# Redesigning a minibinder for Malassezia tubulin-specific chaperone A

Target, tubulin-specific chaperone A from Malassezia: MTEAQKETQQLSIKLGSLRRLSKELDLYGKEAEDQSSKVQQLVAEGADEYDIKKQKEILRDCEQMVPDTRSRLTSVVADLDTFIQGVNKSSQETPAYKEAMEALQQAKLAIQ

Starting minibinder: MSKKKKKKKKDKKLKEEFVKRFLIYFDRIRKDYEEDGLPPTPLEIKHIARKYYEKFVKEKGIKEYNYEVFDKAFEEIIKILQ

The predicted pose of the binder on its target:
């Protein structure tokens, strides 16, 4: 495997991790909002107190998913950012590099 | 057999089926996590399991969310996956 092929393979792996965590961060944020609304509705309806307690426990889990995922995404962004700065010029003209740069920029905005 | 004993036996069978099906499902999706080198955390596994449980009970036509069945099932799942 050439050095350029190794760099492209590493870019693809790191890009995959970044894309998955970016998608999960967005998804978990929406799920936490949905669960919060569900708890509010149950309280407003005067639902069973045990049911409300259990749904609040689920809400706490959902809410913790967001900062956990943001932290992991921050690490992956830093790792890709460092790696991509060191790639050879021949690798910089590849579709893989261009995709990685675009995803990196979007992820940096998402973790702010 | 009393009604409480029948319900407990039904709940145990439901838990066992859910654990089995979830582990098969999770084994299929773990490939994505292994390719990324980022194994899911216990909290993430719980989240995935909870979403799968909601589909599982809906498929079986179970109207009542049984928190005890899920809680016991997840205790088993996490012990197996550790």
């Amino acid at each position: 495997m050439t050095e350029a092929q190794k760099e492209t393979q590493q870019l693809s792996i790191k890009l995959g991790s970044l894309r998955r965590l970016s998608k999960e961060l967005d998804l978990y944020g929406k799920e936490a909002e949905d669960q919060s609304s569900k708890v509010q509705q149950l309280v407003a309806e005067g639902a069973d107190e045990y049911d409300i307690k259990k749904q609040k426990e689920i809400l706490r889990d959902c809410e913790q998913m967001v900062p956990d995922t943001r932290s992991r995404l921050t690490s992956v962004v830093a790792d890709l950012d460092t790696f991509i700065q060191g790639v050879n010029k021949s690798s910089q003209e590849t579709p893989a590099y261009k995709e990685a740069m675009e995803a990196l920029q979007q992820a940096k905005l998402a973790i702010q | 057999m009393s009604k409480k004993k029948k319900k407990k036996k039904k709940d145990k069978k439901l838990k066992e089926e859910f654990v089995k099906r979830f582990l098969i499902y999770f084994d299929r999706i773990r490939k994505d996590y292994e390719e990324d080198g980022l194994p899911p955390t216990p909290l993430e596994i719980k989240h995935i399991a909870r979403k799968y449980y909601e589909k599982f009970v809906k498929e079986k036509g179970i109207k009542e969310y049984n928190y005890e069945v899920f809680d016991k099932a997840f205790e088993e799942i996490i012990k197996i996956l550790q």

All structures and binding outcomes described here come from computation, not experiment.

## Mutant 1: E44Y

The replacement E44Y, in the binder's second helix, leaves predicted affinity about the same. Glutamate forms a salt bridge with target R72 and a hydrogen bond to Y28, but lies near the like-charged E24. Tyrosine keeps only the packing against target M65, while binder L38 gains contact with R72. Lost attraction and relieved repulsion may roughly cancel, and E44 stays.

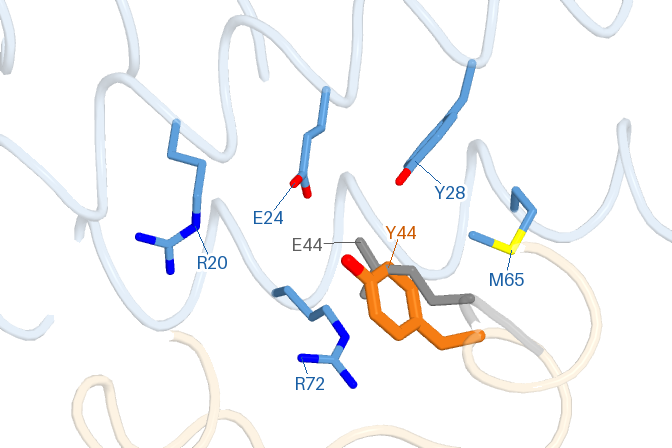
E44Y, with the old side chain in gray, the new one in orange, and target R20, E24, Y28, M65 and R72 in blue. Only one of the repeated predictions is pictured each time, with dashes for its possible hydrogen bonds; the text follows the consensus of the predictions, so the two can differ.

## Mutant 2: D36W

In the first helix, D36W has a neutral predicted effect. Tryptophan gives up aspartate's salt bridge with target R20, but still lies against that residue, keeps the backbone hydrogen bond to S17 and reaches G16. Binder L38 loses its backbone hydrogen bond to target R72. The added packing may only offset these losses, and the mutant is set aside.

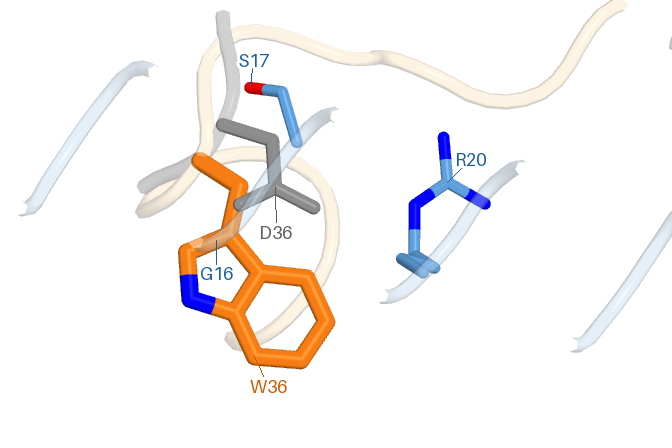
D36W beside target G16, S17 and R20.

## Mutant 3: K51H

Predicted affinity holds steady with K51H, in the second helix. Lysine pairs with target E31, whereas the shorter, mostly uncharged histidine only grazes it. This salt bridge appears dispensable, though the replacement is not adopted.

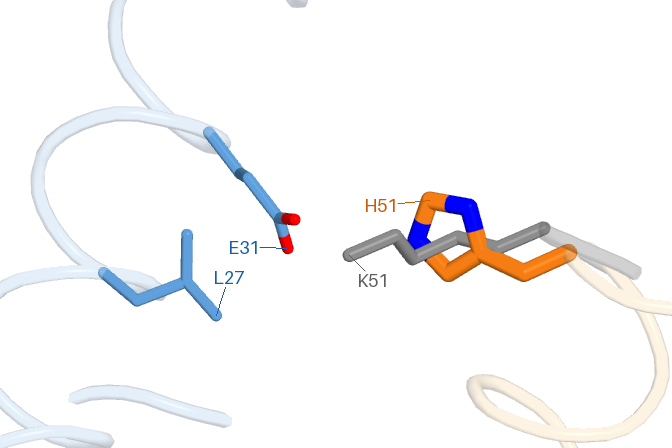
K51H near target L27 and E31.

## Mutant 4: D36L

D36L, in the first helix, is predicted to boost binding. Like tryptophan, leucine forgoes the salt bridge with target R20, rests against G16 and R20, and retains the backbone hydrogen bond to S17. It also packs against S17. Glycine and serine leave a shallow patch on the target helix, which a medium-sized nonpolar side chain may fit better than a charged group or a bulky ring. This mutant becomes the best design so far.

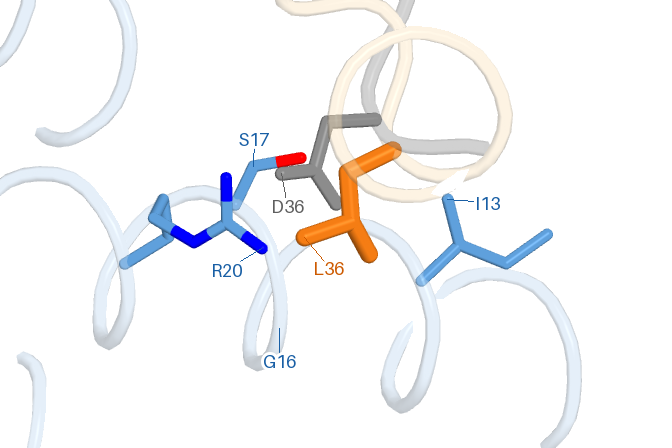
D36L with target I13, G16, S17 and R20.

## Mutant 5: D71A

With D71A, in the third helix, predicted binding is essentially unchanged. Aspartate forms a salt bridge with target K54, while alanine makes no lasting contact. Ion pairs exposed to water often contribute little, which may be the case here. D71 is retained.

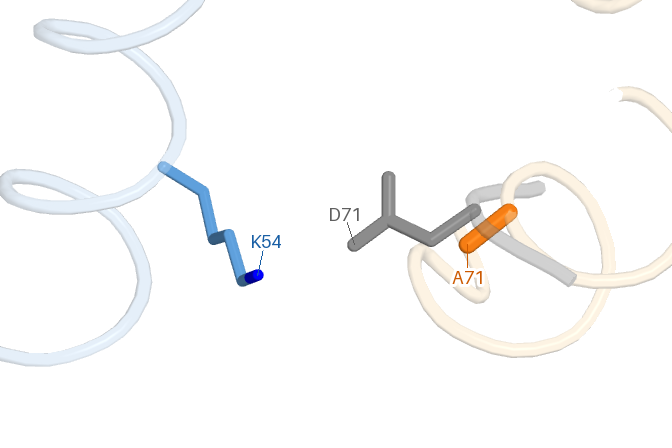
D71A opposite target K54.

## Mutant 6: Y67F

Y67F, also in the third helix, makes little difference to predicted affinity. Tyrosine lies against target Y50, D51 and K54 and hydrogen-bonds to Q55. Phenylalanine loses that bond and the Y50 contact, but packs against D51, K54 and Q55. The hydroxyl therefore seems optional, although the design keeps tyrosine.

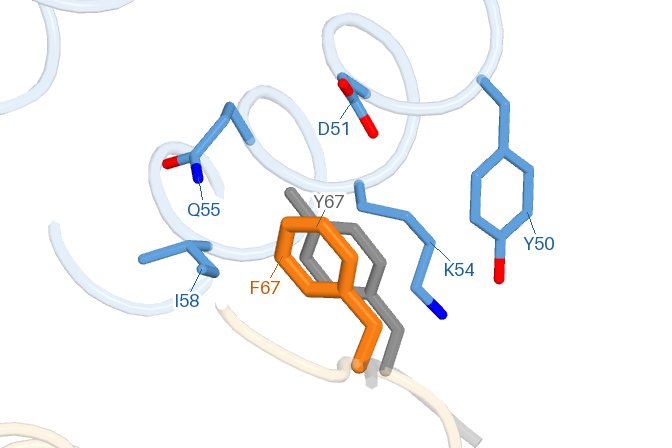
Y67F among target Y50, D51, K54, Q55 and I58.

## Mutant 7: T41E

The predicted effect of T41E, in the loop between the first two helices, is negligible. Threonine touches target R72. Glutamate has a complementary charge, yet forms no stable contact with the target: a nearby opposite charge does not guarantee a salt bridge. T41 remains.

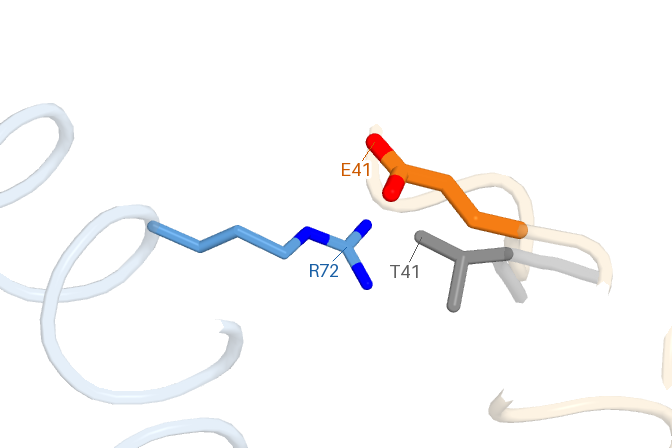
T41E near target R72.

## Mutant 8: H47R

Predicted affinity rises with H47R, in the second helix. Histidine packs against target Y28 and M65 and hydrogen-bonds to E31. Arginine preserves the packing and turns the hydrogen bond into a salt bridge. The gain probably comes from a side chain long enough to lie along those residues while bringing a full positive charge to E31. The mutant, carrying D36L/H47R, is now the best design so far.

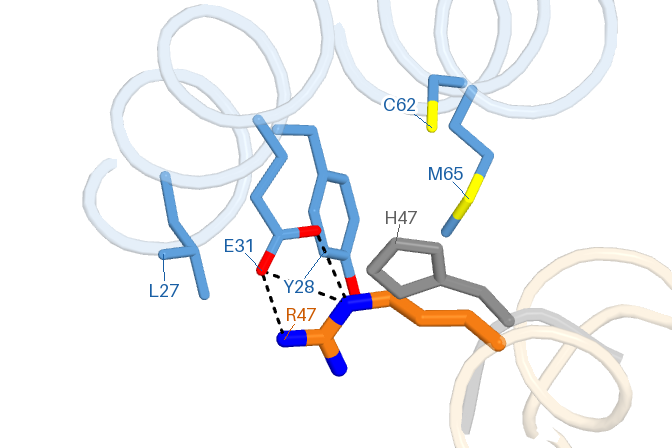
H47R with target L27, Y28, E31, C62 and M65.

## Mutant 9: Y67K

Y67K, in the third helix, is predicted to diminish binding. Lysine still touches target K54 and finds a salt bridge with E57, but loses tyrosine's packing against Y50 and D51 and its hydrogen bonds to D51 and Q55. Binder Y65 moves into contact with target K54, while binder D71 loses its salt bridge there. Because Y67F and D71A are each tolerated, the likeliest cause is the loss of the broad aromatic surface. Y67 is kept.

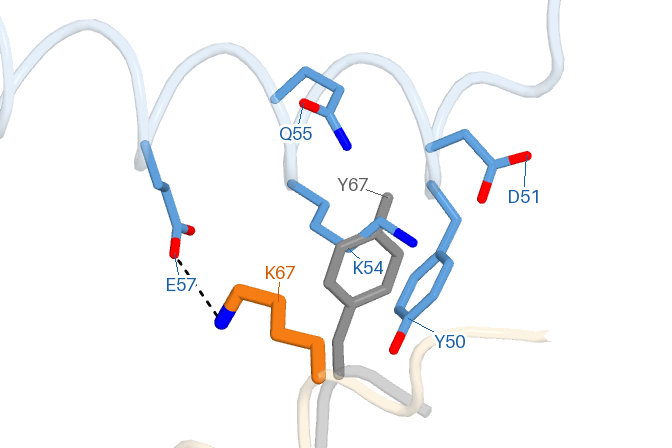
Y67K among target Y50, D51, K54, Q55 and E57.

## Mutant 10: K5E

Reversing a charge early in the first helix with K5E leaves predicted binding level. Neither side chain engages the target, so the replacement has little to act on and is dropped.

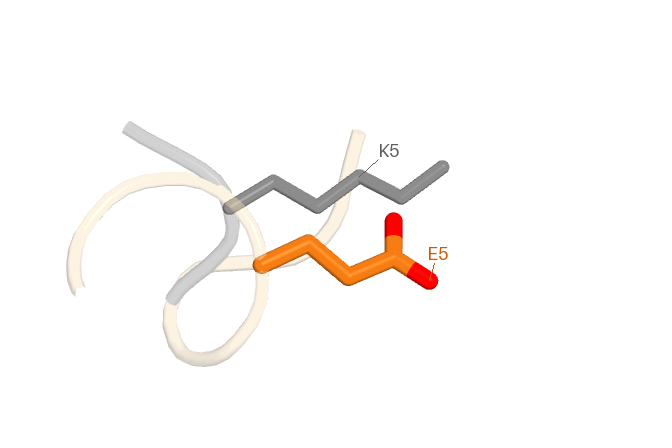
K5E, with no target residue close enough to show.

## Mutant 11: I48V

For I48V, in the second helix, the predicted effect is neutral. Although it neighbors binder R47, neither isoleucine nor the smaller valine makes steady contact with the target. I48 stays.

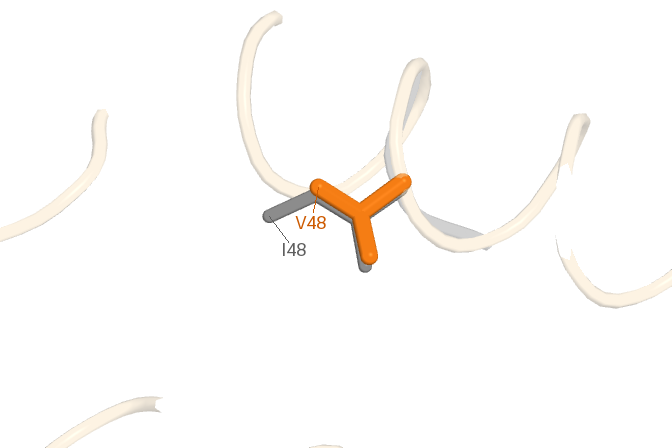
I48V, with no target residue in range to be drawn.

## Mutant 12: E68D

Predicted affinity hardly moves with E68D, in the third helix. Glutamate both hydrogen-bonds to target Y50 and packs against it, while the shorter aspartate keeps only the bond. That packing evidently adds little, and the mutant is not carried forward.

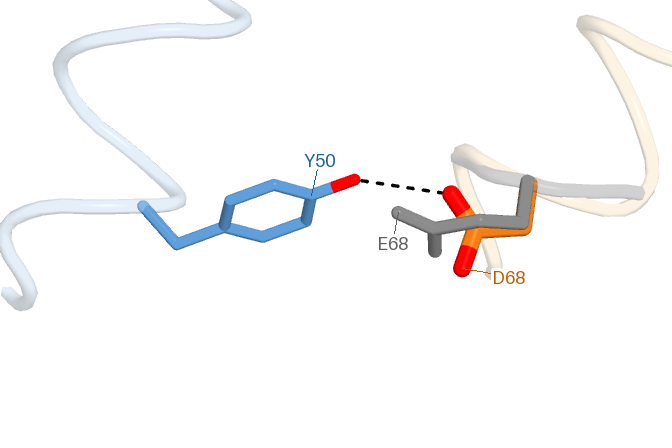
E68D beside target Y50.

## Mutant 13: K13A

K13A, in the first helix, is predicted neither to boost nor to diminish binding. Lysine has no persistent target partner to lose, and alanine gains none. K13 remains.

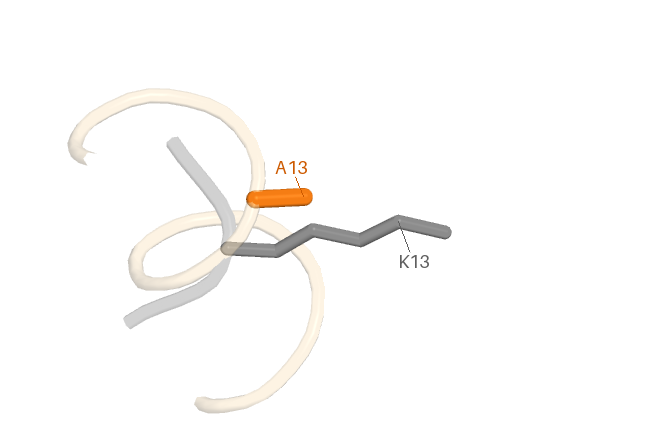
K13A, too far from the target for any of its residues to appear.

## Mutant 14: R50M

The predicted effect of R50M, in the second helix, is negative. Arginine packs against target I58 and forms a salt bridge with D61. Methionine preserves the packing but has no charge to offer. This suggests that the ion pair matters, even though binder K46 also pairs with target D61. The best design so far keeps R50.

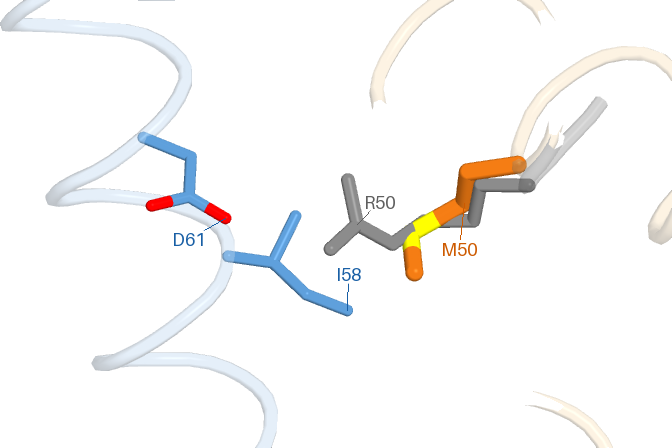
R50M with target I58 and D61.

## Mutant 15: P39T

P39T, in the loop after the first helix, gives about the same predicted affinity. The hydrogen bond to target R72 comes from the backbone and survives the replacement. Binder Y33 gains a hydrogen bond to target E24 and binder E44 packs against target Y28, but binder L36 loses its backbone bond to target S17. These shifts may balance out, and proline is retained.

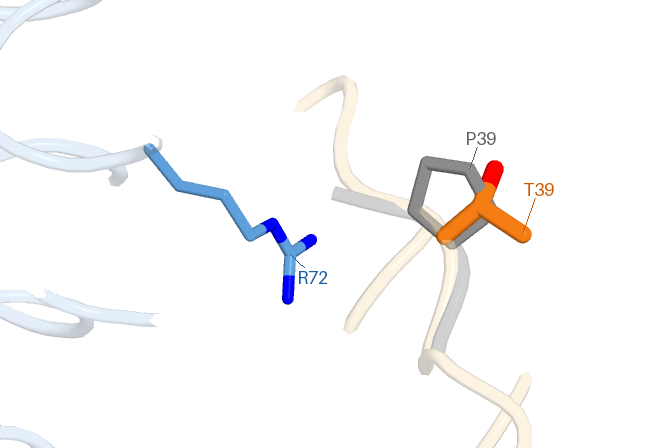
P39T next to target R72.

## Mutant 16: Y52F

Predicted binding is unaffected by Y52F, in the second helix. Neither ring settles against the target, so removing the hydroxyl costs no interface contact. The mutant is set aside.

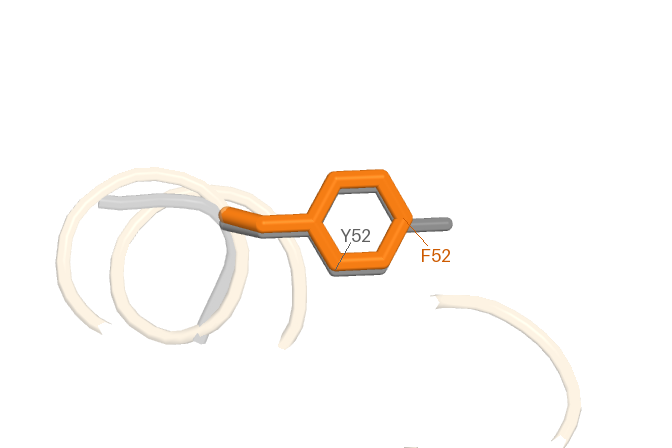
Y52F, with no target residue near enough to draw.

## Mutant 17: K12E

The first-helix replacement K12E has no appreciable predicted effect. As with K5E, the charge is reversed at a position with no regular target contact, and the lysine stays.

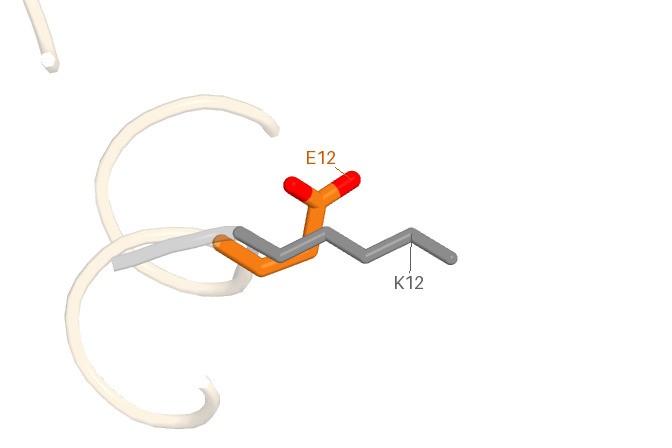
K12E, with no target residue close enough to appear.

## Mutant 18: K51R

With K51R, in the second helix, predicted affinity again holds steady. Arginine reproduces lysine's salt bridge with target E31. Together with K51H, this suggests a permissive position, and K51 is kept.

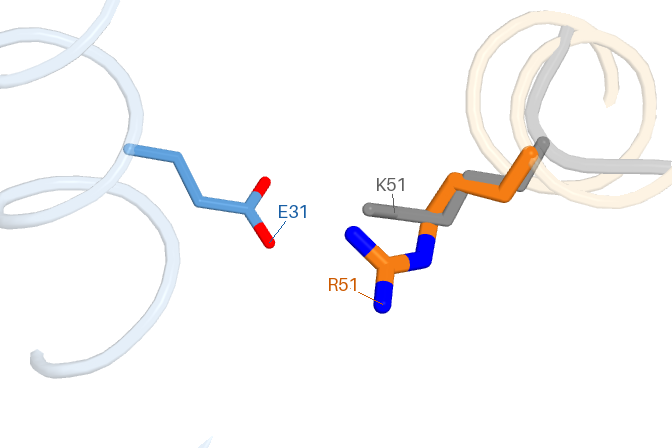
K51R beside target E31.

## The final design

The best design overall is mutant 8, D36L/H47R. Its modelled interface is a confident prediction, and its predicted affinity exceeds that of the starting minibinder.

Final sequence: MSKKKKKKKKDKKLKEEFVKRFLIYFDRIRKDYEELGLPPTPLEIKRIARKYYEKFVKEKGIKEYNYEVFDKAFEEIIKILQ

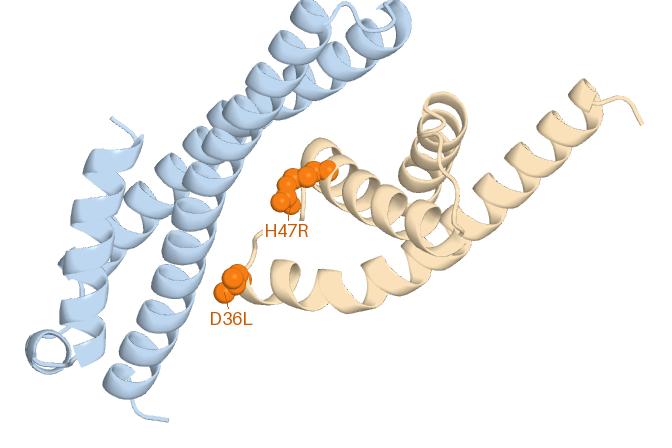
The final complex, with the target in pale blue, the binder in pale orange and the side chains that differ from the start as orange spheres.

## What the predictions favor for this target

The predictions favor side chains that combine packing with chemistry suited to each patch. At binder position 36, medium-sized, nonpolar leucine suits target G16, S17 and R20 better than aspartate or tryptophan does. Positions 47 and 50 favor arginine: the first spans target Y28 and M65 to reach E31, and the second rests on I58 while pairing with D61. Position 67 favors an aromatic ring, tyrosine or phenylalanine, against target D51 and K54.

Binder Y33, L38, L43 and K46 also contact the target in the model, but are never replaced, so their preferences remain unknown. Positions 39, 41, 44, 51, 68 and 71 tolerate the replacements tried, and changes away from the interface bring no predicted gain.

The changes to avoid are removing the positive charge at binder position 50 and trading the ring at 67 for lysine. Salt bridges alone are a poor guide to predicted affinity. Those that seem to count here are made with target E31 and D61, by arginines that also pack against the target.